Engineer: The target is a transglutaminase-like superfamily protein: MQDIYKIAAAFRSAIEEAIRNGEIRKMASFPMGCCGMASDLLQRYLFEQDVFTWYMSGRYGYGVNGESHAWLETMDGTVVDITGDQYKYKKLRFTEPVYVGLRTNGFHDKFELDEPKAYSREDDPFGGNHEFDLRYEVVMRYMKKCM

The starting nanobody, numbered sequentially like the target, is: QVQLQESGGGLVQAGGSLRLSCAASERLSSRYSMGWFRQGPGKEREFAAAIGWGSDFAYYADSVKGRFTISRDNDKNTVYLQMNSLKPDDTAVYYCAAGRPRGGSLERQMRNADYWGQGTQVTVSS

Co-folded model of the target and the binder:
């Protein structure tokens, strides 16, 4: 998946640049606390590139000490994760800012997984999300600069 | 058109095991989500387990989690449901389903699956 890695890396760079320019304040701590939002944004982008993915999420550990994470998996089972390095200094350690590879890597296979979901605007439990659409359009402007 | 045929049902004592098979009339591909539903006497059809298109990720209803395992063999055009530690409450007609990729959660996709089998009876006696 050479093309997927380059796309994921460009998408992460676009998010970072938008944050640096003050255009996505909700994600200012990126990658910390952003695994869900970043995965949702990337899932939409990949869907528009005819790349179907599952949004994967899960928990490791119990109670208030539990960790949660989200990422994508392509139709051939390839993990695409652009926020895994938020775990760089945690016990369940992961250091790659952009990961494209197998789930059986000692990190992604540690999570007890929630129900996966595919991209669908109709599945949003709050209806259309105007803030999500605005963030996506911002990131897309920066994606054009990377082309 | 995909035609699905279940097999492997039968009578088993509580605590026992059964393995259900669902053979497809066409070559299964990783592009199909596959799953199992069940309908007990006088009850609505309910979700049991599914495996999503693309990857071999499995998802289970809480009532069967830890006891049932779904798997897929694309070379044999077959999906399996291994049922262990069976209880009388597992008595039902078990239906196989297959769906093309679409948006939404895996269970919702399976509720709207494109193809359904005719079912196989599983009876668990005490």
């Amino acid at each position: 998946m050479q093309d997927i890695y380059k796309i994921a890396a460009a998408f992460r760079s676009a998010i970072e640049e938008a944050i640096r320019n003050g255009e996505i304040r909700k994600m200012a701590s990126f990658p910390m606390g952003c695994c869900g939002m970043a995965s949702d944004l990337l899932q939409r982008y990949l869907f528009e590139q005819d790349v179907f993915t599952w949004y994967m999420s899960g928990r490791y550990g119990y109670g208030v000490n539990g960790e949660s994470h989200a990422w994508l998996e392509t139709m051939d089972g390839t993990v695409v994760d652009i926020t895994g390095d938020q775990y760089k200094y945690k016990k369940l350690r992961f250091t790659e800012p952009v990961y494209v590879g197998l789930r059986t890597n000692g990190f992604h296979d540690k999570f007890e997984l929630d129900e996966p979901k595919a991209y669908s605007r109709e599945d949003d439990p709050f209806g259309g999300n105007h803030e999500f659409d605005l963030r996506y359009e911002v990131v897309m402007r920066y994606m054009k600069k990377c082309m | 058109q995909v035609q699905l045929q279940e097999s492997g049902g039968g009578l088993v004592q509580a605590g026992g095991s059964l393995r259900l098979s669902c053979a497809a009339s066409e070559r299964l591909s990783s592009r199909y989500s596959m799953g199992w539903f069940r309908q007990g006497p006088g009850k609505e059809r309910e979700f049991a387990a599914a495996i999503g298109w693309g990857s071999d990720f499995a998802y289970y209803a809480d009532s069967v989690k830890g006891r049932f395992t779904i798997s897929r063999d694309n070379d044999k055009n077959t999906v399996y449901l291994q049922m262990n530690s069976l209880k009388p409450d597992d008595t039902a007609v078990y239906y196989c389903a297959a769906g093309r990729p679409r948006g939404g959660s895996l269970e919702r996709q399976m509720r709207n699956a494109d193809y359904w089998g005719q079912g196989t009876q599983v009876t668990v006696s005490s």

Analyst: All structures and binding changes here are computational predictions, unconfirmed by measurement.

Engineer: The first design combines S55K in CDR2 with R102N and G103T in CDR3. What happens?

Analyst: The original residues only graze the target, Ser55 around Glu73 and the others around Ala118. Predicted binding is greatly reduced. No reliable pose emerges, and no single mutation can be blamed.

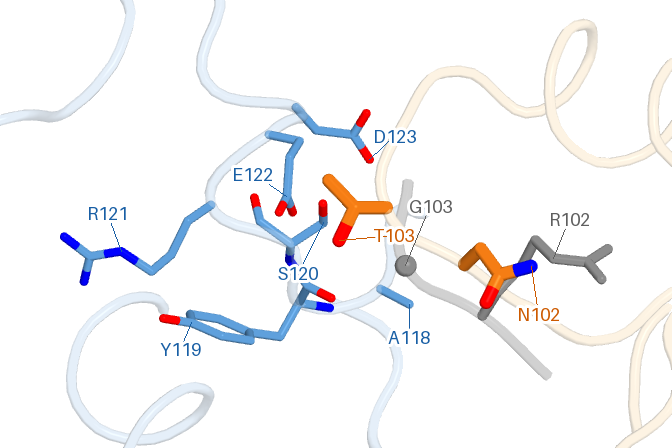
G103T and R102N are overlaid near target Ala118 to Asp123, with old side chains gray, new ones orange and target residues blue. In every panel, a dashed line is a polar contact in that particular model; a bond that most other predictions lack is treated as absent in the text.

Engineer: What about W53V in CDR2?

Analyst: Trp53 lies against target Phe52, Thr53, Trp54, Met75 and Ala118. The mutation is expected to help, and enters the parent sequence. Valine keeps Phe52, Trp54 and Met75, while binder Gly54 gains a backbone hydrogen bond with target Gly77 and binder Pro101 meets Phe52. The smaller side chain may let both loops settle closer.

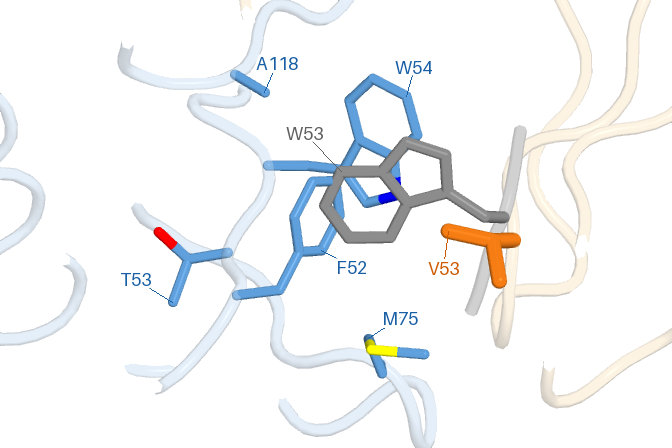
W53V is shown with target Phe52, Trp54, Met75 and Ala118.

Engineer: And G54P, R102D and G103I together?

Analyst: Gly54 makes that new bond, while Arg102 and Gly103 brush target Ala118. Predicted binding is sharply reduced, with no dependable pose. Proline restricts the backbone and cannot donate a hydrogen bond, but its effect isn't isolated.

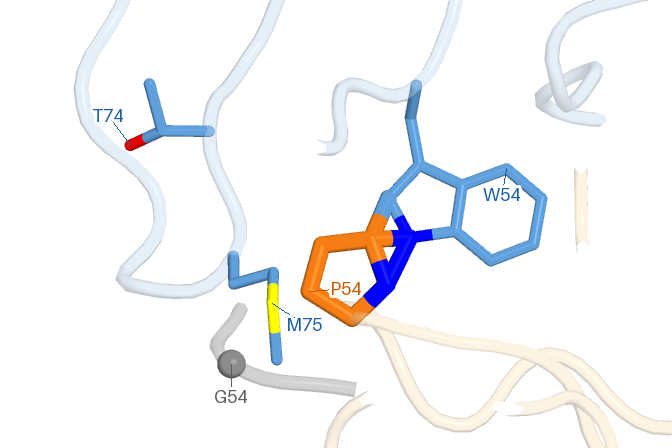
G54P appears beside target Trp54, Thr74 and Met75.

Engineer: What does P101V do in CDR3?

Analyst: Pro101 rests on target Phe52. This mutation is expected to hurt. Valine keeps that contact and binder Tyr59 gains target Pro116, but the bond to target Gly77 disappears. Proline may support the loop arrangement in this background.

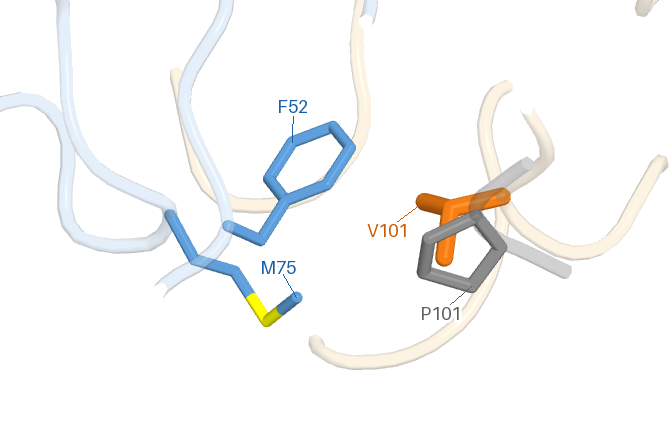
P101V is drawn with target Phe52 and Met75.

Engineer: How does R102T fare alone?

Analyst: Arg102 only skims target Phe52 and Ala118. Predicted binding is greatly reduced, and the nanobody cannot be placed reliably. Such faint contacts don't explain the loss.

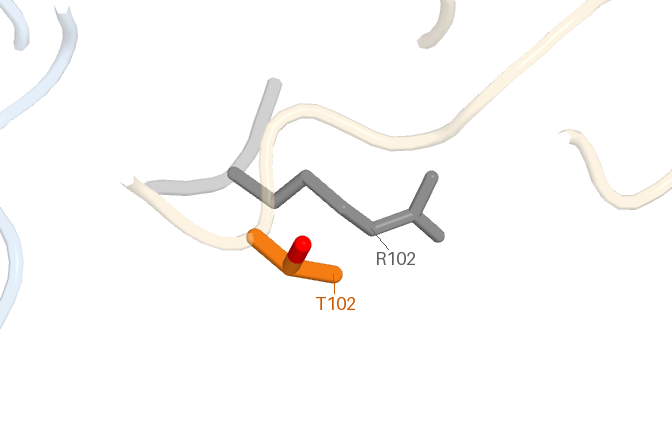
R102T is shown with no target residue close enough to draw.

Engineer: What about G52R, V53W and E107R?

Analyst: Binder Gly52 grazes target Trp54, and Val53 sits on that hydrophobic patch. Glu107 in CDR3 bonds through its backbone to target Glu115, bringing like charges together. Predicted binding is reduced. Arg107 removes that repulsion, and Arg52 forms a salt bridge with target Glu73 but approaches positive Arg103. Binder Asp56 loses its bridge to Arg103, and the contacts gained with W53V vanish. Those losses may outweigh the gains.

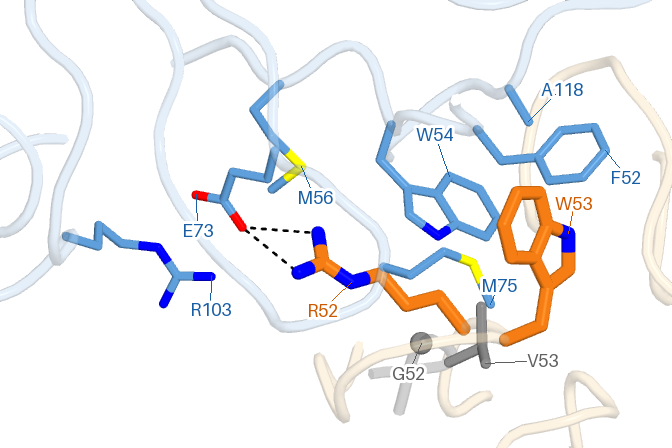
V53W and G52R appear with target Phe52, Trp54, Glu73 and Arg103.

Engineer: And Y59D in CDR2?

Analyst: Tyr59 leans on target Glu115. The swap is expected to hurt. The pose changes, leaving Asp59 just brushing target Gly63. An acidic stretch probably suits an aromatic ring better than another negative charge.

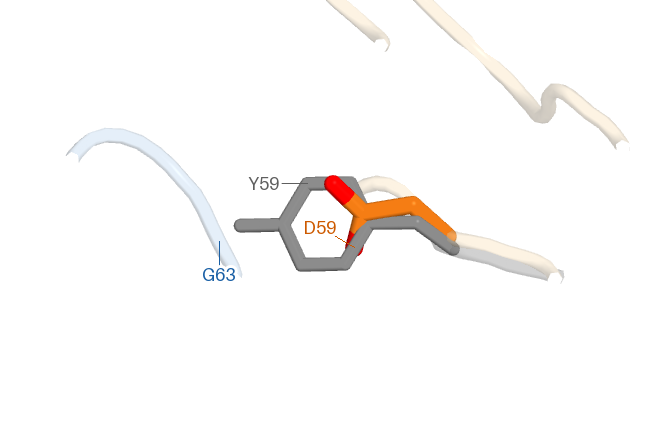
Y59D is shown in an overlay near target Gly63.

Engineer: What happens with R102L?

Analyst: Arg102 still has only glancing contact with target Phe52 and Ala118. Leucine is expected to hurt badly, and yields no trustworthy pose. Hydrophobic bulk apparently replaces arginine no better than small, polar threonine.

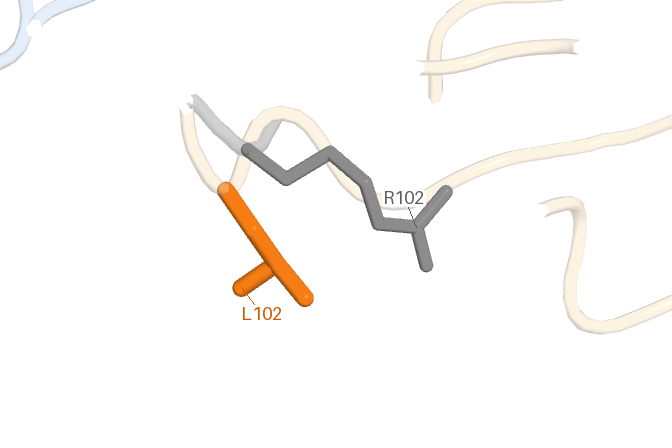
R102L is drawn without target residues, as none lies close enough.

Engineer: And E107V?

Analyst: Glu107 holds its negative charge beside target Glu115. Predicted binding is improved, so this becomes the parent sequence. Valine keeps the backbone hydrogen bond and nestles against Glu115, while binder Tyr59 gains target Pro116. Relief of repulsion plus added packing probably outweighs losing Val53's contact with target Met75 and Asp56's bridge to target Arg103.

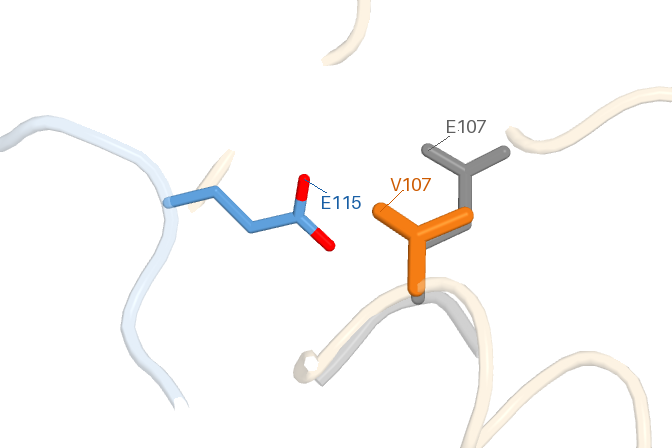
E107V appears next to target Glu115.

Engineer: How about G103Y?

Analyst: Gly103 lightly touches target Ala118, Tyr119 and Ser120. Predicted binding is strongly reduced, although tyrosine packs against target Phe47, Tyr119 and Ser120. The contacts don't account for this; perhaps the loop needs glycine's backbone freedom.

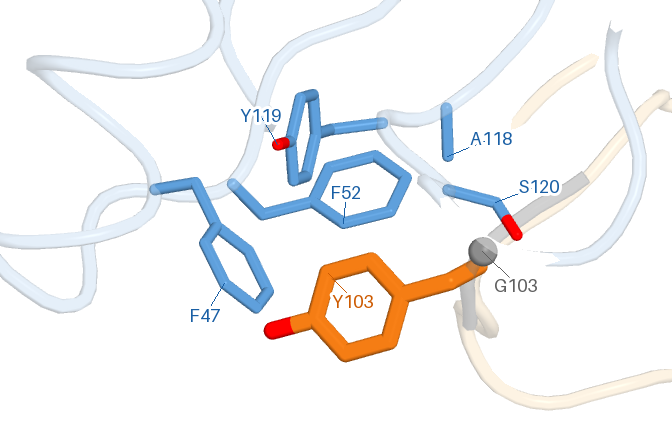
G103Y is shown with target Phe47, Tyr119 and Ser120.

Engineer: What do S55R, L106V and Q109Y do together?

Analyst: Ser55 hydrogen-bonds to target Glu73. Leu106 and Gln109 touch target Trp54, and Leu106 also makes backbone bonds to target Glu115 and Pro116. The combination is expected to hurt severely. No convincing pose remains, possibly because several anchors change at once.

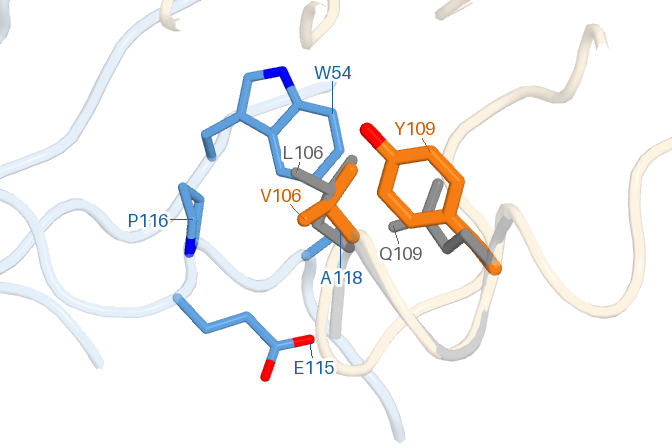
L106V and Q109Y are overlaid near target Trp54, Glu115 and Pro116.

Engineer: And V53W, P101V and Q109V?

Analyst: Val53 and Gln109 contact target Trp54, while Pro101 covers target Phe52 and Met75. Predicted binding is improved, and all three enter the parent sequence. Trp53 and Val109 make no lasting target contact, but Val101 lies on Trp54 and Met75. Binder Arg31 gains Phe52 and Met75, and Ser55 gains a backbone bond to Met75. Since P101V alone is unfavorable in an earlier parent sequence, this repacking probably depends on context.

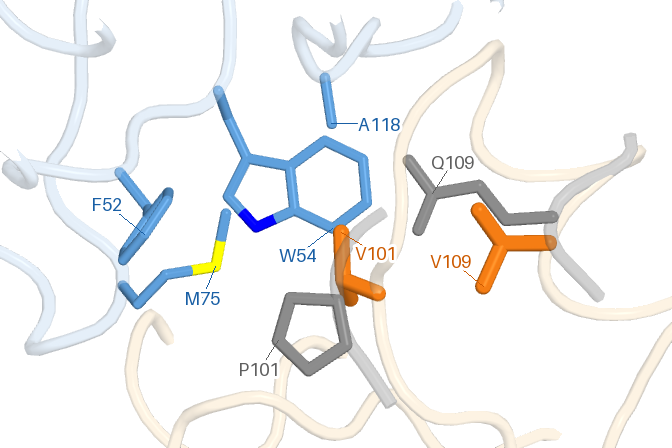
P101V and Q109V appear with target Phe52, Trp54 and Met75.

Engineer: What about R102E in this background?

Analyst: Arg102 now grazes target Tyr119 and Ser120. Charge reversal is expected to hurt greatly. The pose shifts, with Glu102 hydrogen-bonding to the backbone of target Cys35, Gly36 and Met37. Positive charge may help orient the nanobody toward its largely acidic site, though direct contacts don't establish that.

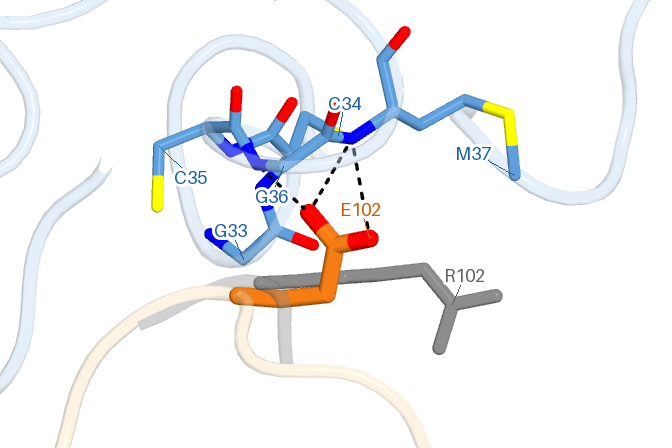
R102E is shown in an overlay beside target Gly33 to Met37.

Engineer: How do D56G, R102H and G104P fare?

Analyst: Asp56 again bridges to target Arg103, Arg102 skims target Tyr119 and Ser120, and Gly104 shares a backbone bond with target Ala118. Predicted binding is much reduced. Pro104 keeps that bond and touches target Asp123, but His102 has no stable partner. The salt bridge and Ser55's bond to target Glu73 disappear, which may contribute alongside the loss of arginine.

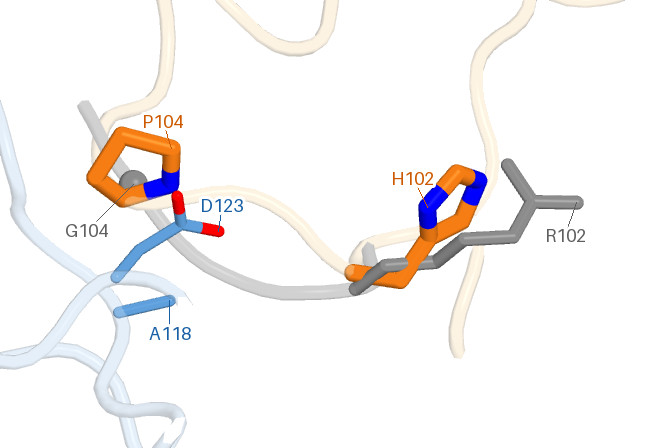
G104P and R102H are drawn with target Ala118 and Asp123.

Engineer: And S30G in CDR1 with G54S and Y59K?

Analyst: Ser30 and Gly54 brush target Met75 and Asp76, while Tyr59 spans target Asp114 to Pro116. These mutations are expected to hurt substantially. In an altered pose, Gly30 grazes target Lys117, Ser54 meets Asp114 and Lys59 has no steady contact. As with Y59D, losing the ring may matter more than the charge introduced.

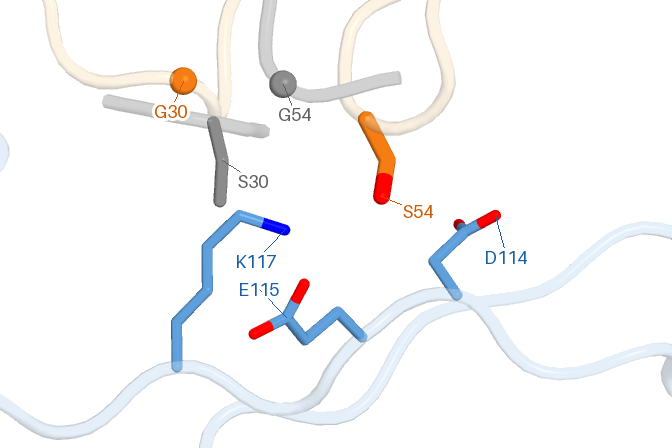
G54S and S30G appear in an overlay with target Asp114, Glu115 and Lys117.

Engineer: Which design is best overall?

Analyst: The one carrying P101V, E107V and Q109V, with Trp53 restored. Its predicted binding is greatly improved over the start, and its interface is confidently modelled: QVQLQESGGGLVQAGGSLRLSCAASERLSSRYSMGWFRQGPGKEREFAAAIGWGSDFAYYADSVKGRFTISRDNDKNTVYLQMNSLKPDDTAVYYCAAGRVRGGSLVRVMRNADYWGQGTQVTVSS

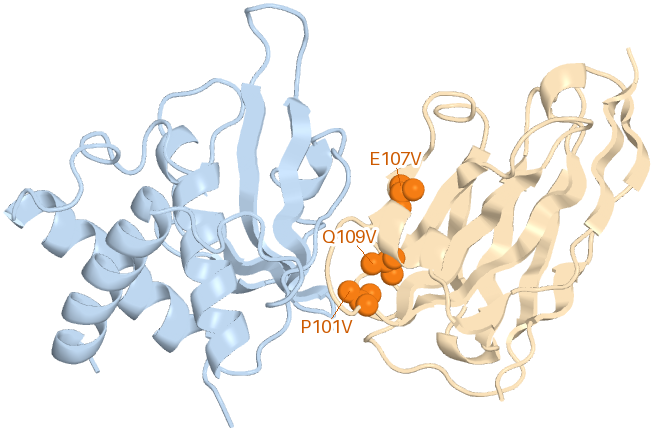
The whole complex shows the target in pale blue, the binder in pale orange and side chains differing from the start as orange spheres.

Engineer: So what does this target want from a binder?

Analyst: The predictions favor nonpolar packing over target Phe52, Trp54, Met56, Met75 and Pro116, supplied by aromatic Phe57 and Tyr59, aliphatic Val101 and Leu106, and the long side chain of Arg31. CDR3 residues 104 to 107 hydrogen-bond to target Glu115, Pro116 and Ala118, mostly through their backbone, with valine preferred over glutamate at 107. Polar partners complete the interface: binder Ser55, Asp56, framework Lys65 and Arg108 pair with target Glu73, Arg103, Glu112 and Asp123, respectively.

They also favor keeping binder Arg102 and Gly103 despite their faint contacts, and disfavor acidic side chains beside target Glu115 or a charged replacement for Tyr59. Binder positions 53, 101 and 109 are best judged together, since the preferred side chains appear to depend on their surroundings.